Designing a minibinder against CmtR

The target is CmtR, a helix-turn-helix transcriptional regulator from Actinomycetes.

Target sequence: MLTVAPDIEVLARFGRALADPIRCRLLLALREGPAHPSDLADKLGISRTRLSNHLACLRDCGVVVTVPVGRRIRYELADERLGHALDDLRAAVVAVAADRSCPDAETEGCC

Starting minibinder, 63 residues: MEIKTFRLYFKDEPDEIFTVTAEIENGRIPPLSATNLTPEEVEDLFFYIADRPEILELVEILN

The predicted pose of the binder on its target:
């Protein structure tokens, strides 16, 4: 059995983490600082159950960590370099989108 | 919807047992209230159960 190079597999997992608008909003919120889940749920306007599912996905992808603080729990980006990458990706994607349109979402694959 | 009551403790505080009243929905257990926890701690308990269950220990189910 051949293994995929670790950095390729990690990049693919990161891409899957970003493939949902709610998870993108979560990551950008955590870019601003660590947060309790109740604050995240309120900010995003979603249920605790939906938030828990998205946070579990982000944790399983390795981009978010769960930090117990006594009887409270916080969520944080797993590495501050992820925050920098999100800033650059966000800026690049906005600039690219301004110059082109994605074909109708119903007719084109990844977009 | 089914309401259940459990007795739990945080493993680093084994003498501080608290009673949780929770709602069962689709196999998930969102806490409604708990004894000896602040409202903020109750809010976080659902996420503790979901993401860090190894830090908690179940003592018994009361109903």
């Amino acid at each position: 059995m051949l293994t995929v190079a670790p950095d390729i597999e990690v990049l693919a997992r990161f891409g899957r983490a970003l493939a949902d608008p709610i998870r993108c909003r979560l990551l950008l919120a955590l870019r601003e600082g660590p947060a309790h889940p109740s604050d995240l749920a309120d900010k995003l306007g979603i249920s605790r159950t939906r938030l828990s599912n998205h946070l579990a996905c982000l944790r399983d992808c390795g981009v978010v960590v769960t930090v117990p603080v006594g009887r409270r729990i916080r969520y944080e980006l797993a590495d501050e370099r992820l925050g920098h990458a999100l800033d650059d990706l966000r800026a690049a994607v906005v600039a690219v989108a301004a110059d082109r349109s994605c074909p109708d979402a119903e007719t084109e694959g990844c977009c | 919807m089914e309401i259940k009551t459990f007795r739990l403790y945080f493993k680093d505080e084994p003498d501080e047992i608290f009673t949780v009243t929770a709602e069962i929905e689709n196999g998930r257990i969102p806490p409604l209230s708990a004894t000896n926890l602040t409202p903020e701690e109750v809010e976080d308990l659902f996420f503790y159960i979901a993401d860090r269950p190894e830090i908690l220990e179940l003592v018994e189910i009361l109903n």

The site on CmtR spans a helical surface, including Pro37, Arg48, Ser52 and Leu55, and neighboring strands and a loop that carry Pro68, Arg71, Arg72, Ile73 and Tyr75. All structures and changes in binding here are computed, and none has been checked by experiment. Each mutant is made from the best binder so far, the incumbent, and compared with it.

What does Asp44Trp/Phe47Leu/Arg52Ile do to the starting binder? In its helix, Asp44 forms a salt bridge with target Arg72 and Phe47 lies against target Pro37, Leu51 and Leu55, while its loop residue Arg52 hydrogen-bonds to the backbone of target Thr66. The mutant ranks far worse. No reliable complex emerges, and any of the three mutations could be responsible.

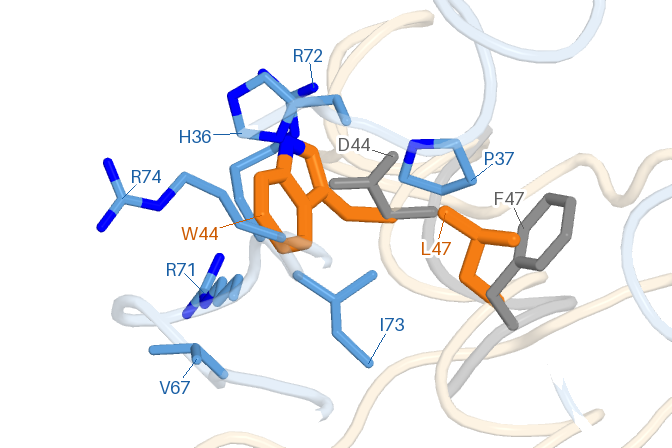
Phe47Leu and Asp44Trp are overlaid on the incumbent's pose, with old side chains gray, new ones orange and target residues, including Pro37 and Arg72, blue. These views use one predicted model apiece and draw its polar contacts as dashes; a bond that most other predictions lack is treated as absent in the text.

Can isoleucine stand in for two helix rings in Phe46Ile/Phe47Ile? Both phenylalanines touch target Arg48 and Ser52. The pair is predicted to be very harmful, leaving the binder without a convincing placement. Hydrophobicity alone may be insufficient, and beta-branched residues also suit helices less well.

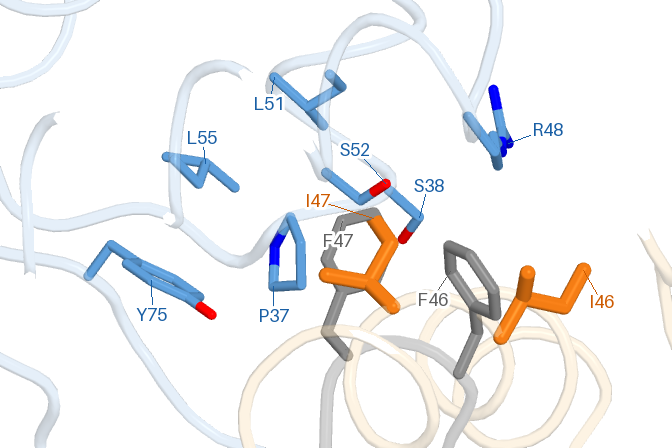
Phe46Ile and Phe47Ile appear with target Pro37, Arg48 and Leu55.

What if position 47 stays aromatic, in Arg28Pro/Glu41Gln/Phe47Tyr? The binder's strand residue Arg28 hydrogen-bonds to target Ser52, and its helix residue Glu41 pairs with target Arg71. This mutant is far inferior by the score, and its docking is uncertain. A buried hydroxyl, a proline in a strand and a lost charge are all plausible costs.

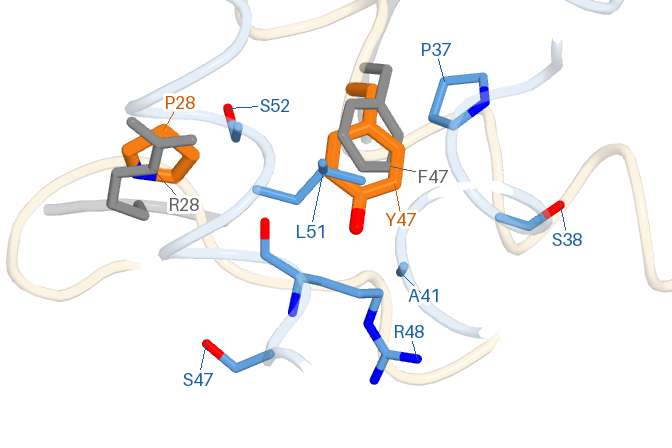
Phe47Tyr and Arg28Pro are shown with target Pro37, Arg48 and Ser52.

How does Phe10Met/Asp51Leu fare? Phe10, on the binder's first strand, rests against target Arg71, and Asp51, on its helix, hydrogen-bonds to target Tyr75. It ranks far worse, with no dependable binding geometry. Leucine cannot make that hydrogen bond, though losing the ring may matter as much.

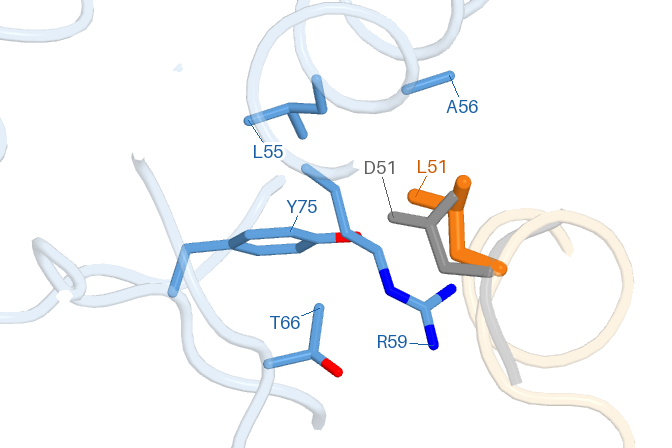
Asp51Leu is drawn among target Leu55, Arg59 and Tyr75.

What about Glu13Asp/Asp44Leu/Phe46Asp? The binder's loop residue Glu13 pairs with target Arg71, its Asp44 with target Arg72, and its Phe46 leans on target Arg48. The combination is predicted to be strongly harmful. The complex is poorly defined, perhaps because an acid at 46 cannot replace the one removed from 44.

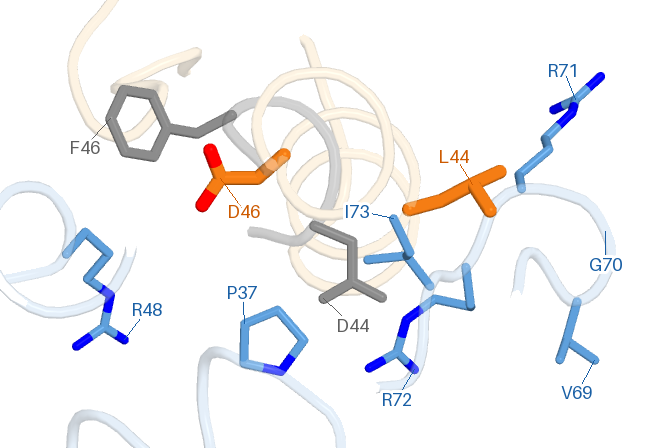
Asp44Leu and Phe46Asp are overlaid on the incumbent's pose near target Arg48 and Arg72.

How does the site respond to Phe10Leu/Glu43Arg/Phe47Arg? Besides the rings touching target Arg71 and Pro37, this replaces a helix glutamate paired with target Arg48. The mutant ranks far worse and cannot be placed with confidence. Repulsion from the arginine-rich site probably contributes.

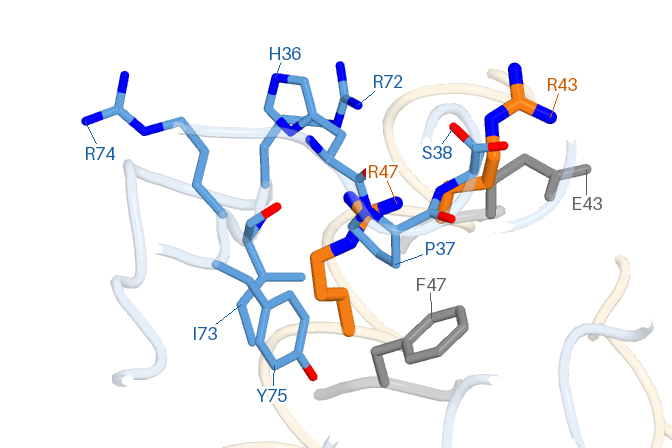
Phe47Arg and Glu43Arg are overlaid on the incumbent's pose near target Pro37, Ser38 and Arg72.

What follows from Phe10Asp/Phe46Tyr, where the first ring contacts target Arg71 and the second target Arg48, Thr49 and Ser52? By the score it is much inferior. With no trustworthy structure, we cannot separate the lost ring at 10 from the added hydroxyl at 46.

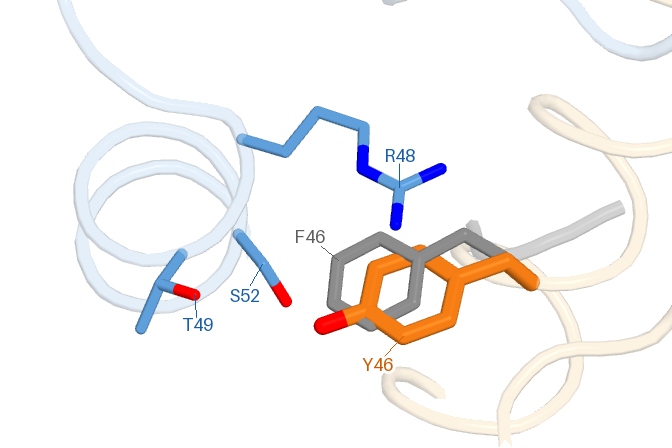
Phe46Tyr appears beside target Arg48, Thr49 and Ser52.

Does Asn36Gln alone make a difference? This binder loop residue has a backbone hydrogen bond with target Arg71. The mutation is predicted to be harmless but no improvement, so the incumbent stays. Gln36 makes no lasting contact, and binder Glu40 loses its backbone hydrogen bond with target Arg72, suggesting that both bonds are dispensable.

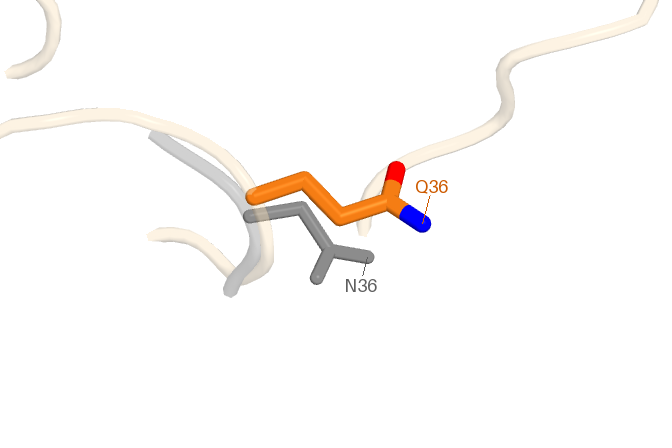
Asn36Gln is shown with no target residue near enough to draw.

What do smaller side chains do in Arg28Ser/Phe47Val? Both original residues touch target Ser52, and the ring also reaches target Leu51 and Leu55. The mutant ranks far worse, without a credible docking. Valine may fill too little of the ring's space, though it is not tested alone.

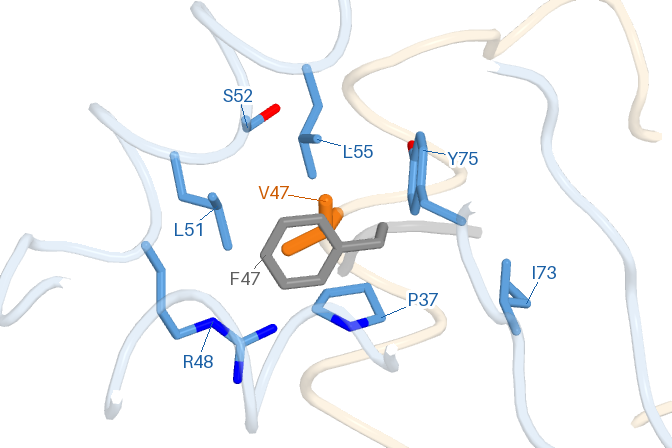
Phe47Val is drawn with target Pro37, Leu51 and Leu55.

And Tyr48Ile? This helix tyrosine contacts target Pro68, Arg71, Arg72 and Ile73, and hydrogen-bonds to the target backbone at Gly70 and Arg72. The mutant ranks better and becomes the incumbent. Ile48 touches only target Ile73, while binder Glu40 loses its backbone bond and binder Phe47 loses contact with target Tyr75. The contacts do not explain the gain.

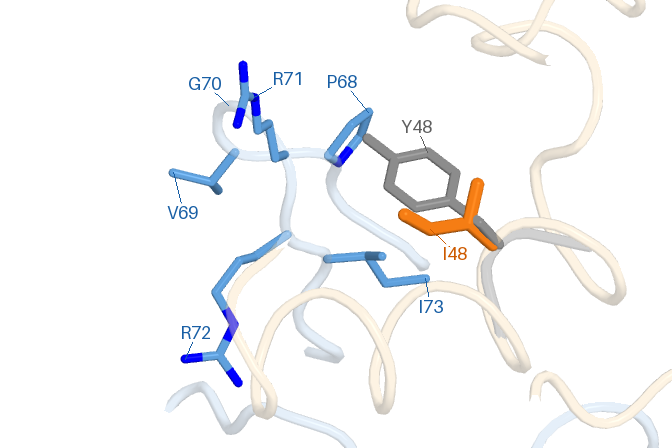
Tyr48Ile is shown with target Pro68, Arg71, Arg72 and Ile73.

What do two histidines bring in Phe18His/Asp51His? The binder's strand residue Phe18 has no steady partner, while its Asp51 now engages target Arg59 as well as Tyr75. The pair is predicted to be helpful, and both are kept. His51 hydrogen-bonds to target Ser52 and Tyr75, lies against target Leu55 and makes a backbone hydrogen bond with target Arg59. His18 only grazes target Arg71, which gains a salt bridge from binder Glu16. A polar ring at 51 that both packs and bonds is a plausible explanation, but neither mutation is isolated.

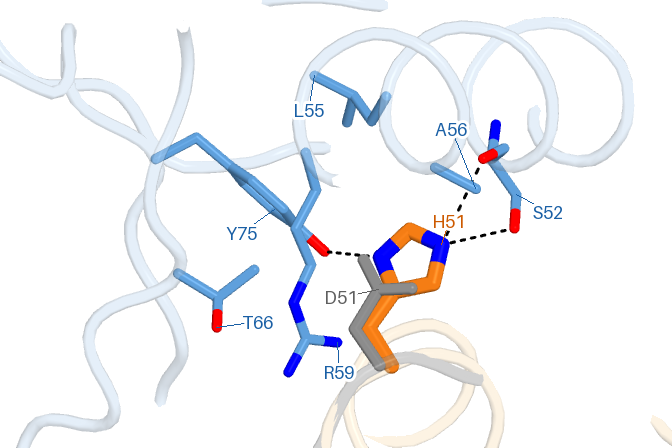
Asp51His appears among target Ser52, Leu55, Arg59 and Tyr75.

Where does Arg28His/Phe46Gln land? Both old residues now touch target Thr49, with the arginine also bonding to target Asn53 and the ring meeting target Arg48. It is superior by the score and takes over as incumbent. His28 stays against target Thr49, and Gln46 just brushes target Arg48. Elsewhere, binder Glu41 gains a salt bridge to target Arg71 and binder Ile48 reaches target Arg72, so the benefit may come from a small resettling of the helix.

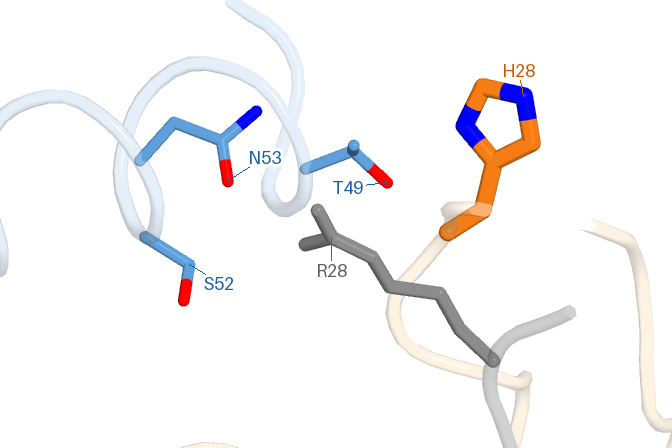
Arg28His is drawn with target Thr49, Ser52 and Asn53.

How much does Phe10Tyr/Asp12Ser matter? The ring sits on target Arg71, and the loop aspartate has no stable target contact. The mutant ranks far worse. Tyr10 keeps the ring's contact, but binder Asp44 loses target His36 and Pro37, and binder Ile48 loses target Arg72. The damage appears indirect and could stem from either mutation.

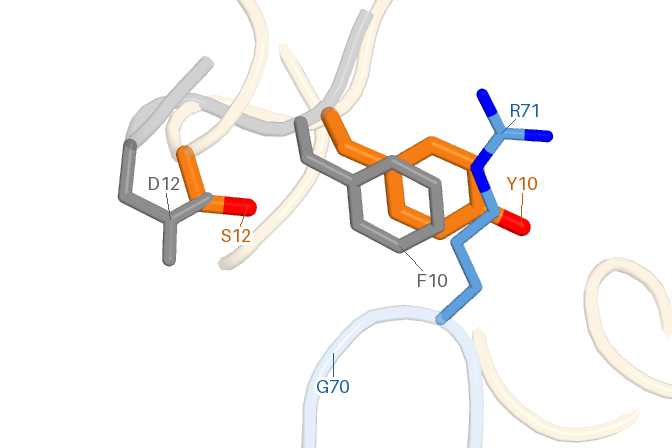
Phe10Tyr and Asp12Ser appear near target Gly70 and Arg71.

What happens with Glu43Gln/Phe47Ser? The glutamate touches target Ser38 and pairs with target Arg48, while the ring covers target Pro37 and Leu51. This is predicted to be very harmful. The binder docks differently, with Gln43 making no steady contact and Ser47 scarcely reaching target Asn53, as if the helix has lost its anchorage.

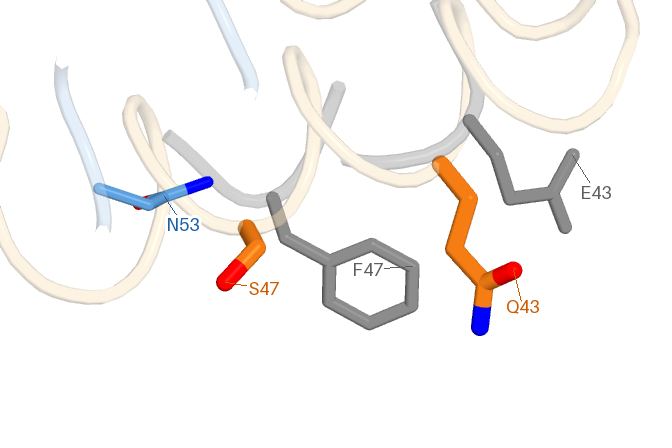
Phe47Ser and Glu43Gln are shown with target Asn53, the incumbent overlaid on the mutant's pose.

What is one methylene worth in Glu40Asp, at a helix position resting on target Arg72? The mutant is far inferior by the score, and no clear binding mode remains. Since the charge is unchanged, shorter reach or aspartate's lower helix propensity is the likely cause.

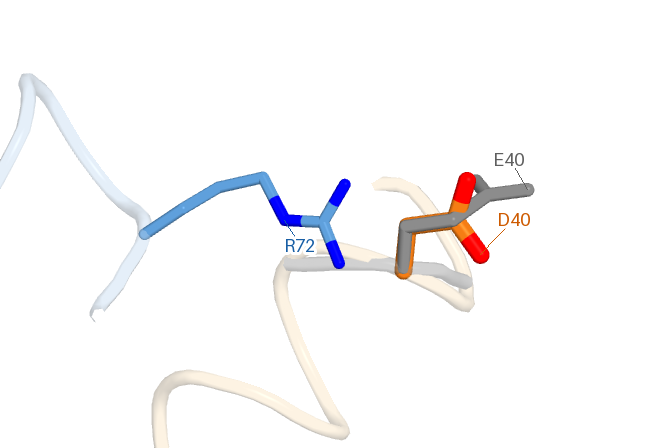
Glu40Asp is overlaid on the incumbent's pose beside target Arg72.

How about Asp44Met/Arg52Tyr? The aspartate bonds to target His36, Arg72 and the Ile73 backbone, and the arginine lies across target Thr66, Pro68 and Ile73. The mutant ranks far worse, with its placement unresolved. Methionine cannot reproduce that polar network, which may explain the loss, although the tyrosine could contribute.

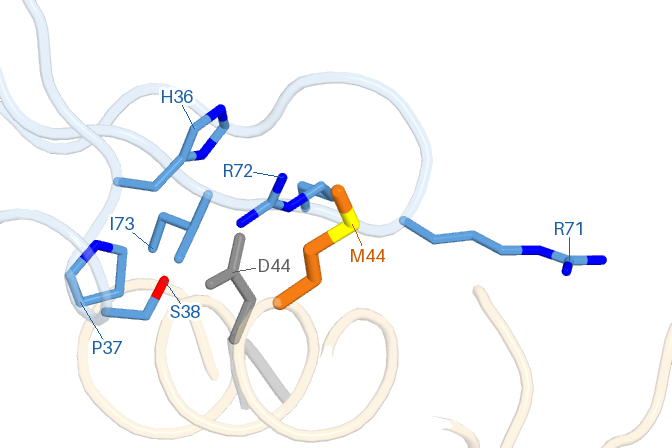
Asp44Met is overlaid on the incumbent's pose near target His36, Arg72 and Ile73.

What comes of Leu8Met/Pro30Ile/Glu43Asp? The binder's strand residues Leu8 and Pro30 make no persistent target contact, whereas its Glu43 meets target Ser38 and Arg48. The mutant ranks better, and all three mutations are kept. Asp43 retains the salt bridge, Ile30 lightly touches target Thr49, and Met8 stays out of contact. Binder Gln46 gains a hydrogen bond to target Thr49, and binder Phe47 regains target Leu55 and Tyr75. The helix may be seated more snugly, but no single mutation can take the credit.

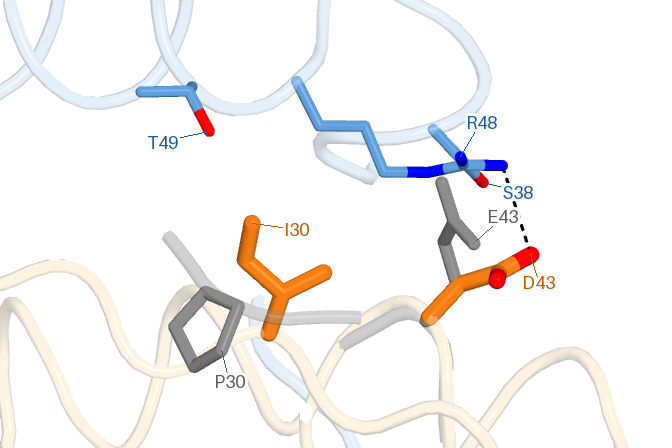
Glu43Asp and Pro30Ile appear with target Ser38, Arg48 and Thr49.

This mutant is the best overall. It carries Leu8Met/Phe18His/Arg28His/Pro30Ile/Glu43Asp/Phe46Gln/Tyr48Ile/Asp51His, ranks far better than the start and has a confidently predicted interface.

Final sequence: MEIKTFRMYFKDEPDEIHTVTAEIENGHIIPLSATNLTPEEVDDLQFIIAHRPEILELVEILN

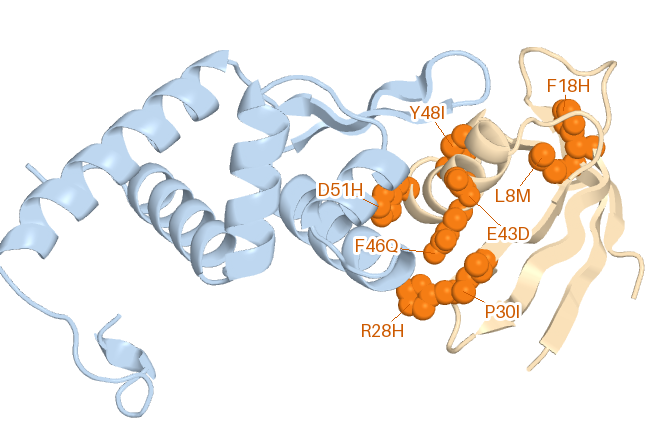
The final complex shows the target in pale blue, the binder in pale orange and side chains changed from the start as orange spheres.

What, then, does CmtR want? The predictions favor a binder helix with phenylalanine at 47 against target Pro37, Leu51 and Leu55, aspartate at 44 bonding to target His36, Arg72 and Ile73, and glutamate rather than aspartate at 40. They prefer isoleucine to tyrosine at 48 and, alongside other mutations, favor histidine at 51 and accept glutamine at 46. Binder acids at 13, 16 and 41 complement target Arg71, and either acid at 43 serves target Arg48.

The predictions argue against adding positive charge opposite these arginines, and against replacing binder Phe10, Asp44, Phe47 or Arg52. Every mutant altering one of those four ranks far worse, though each also carries other mutations, so their individual importance remains an inference.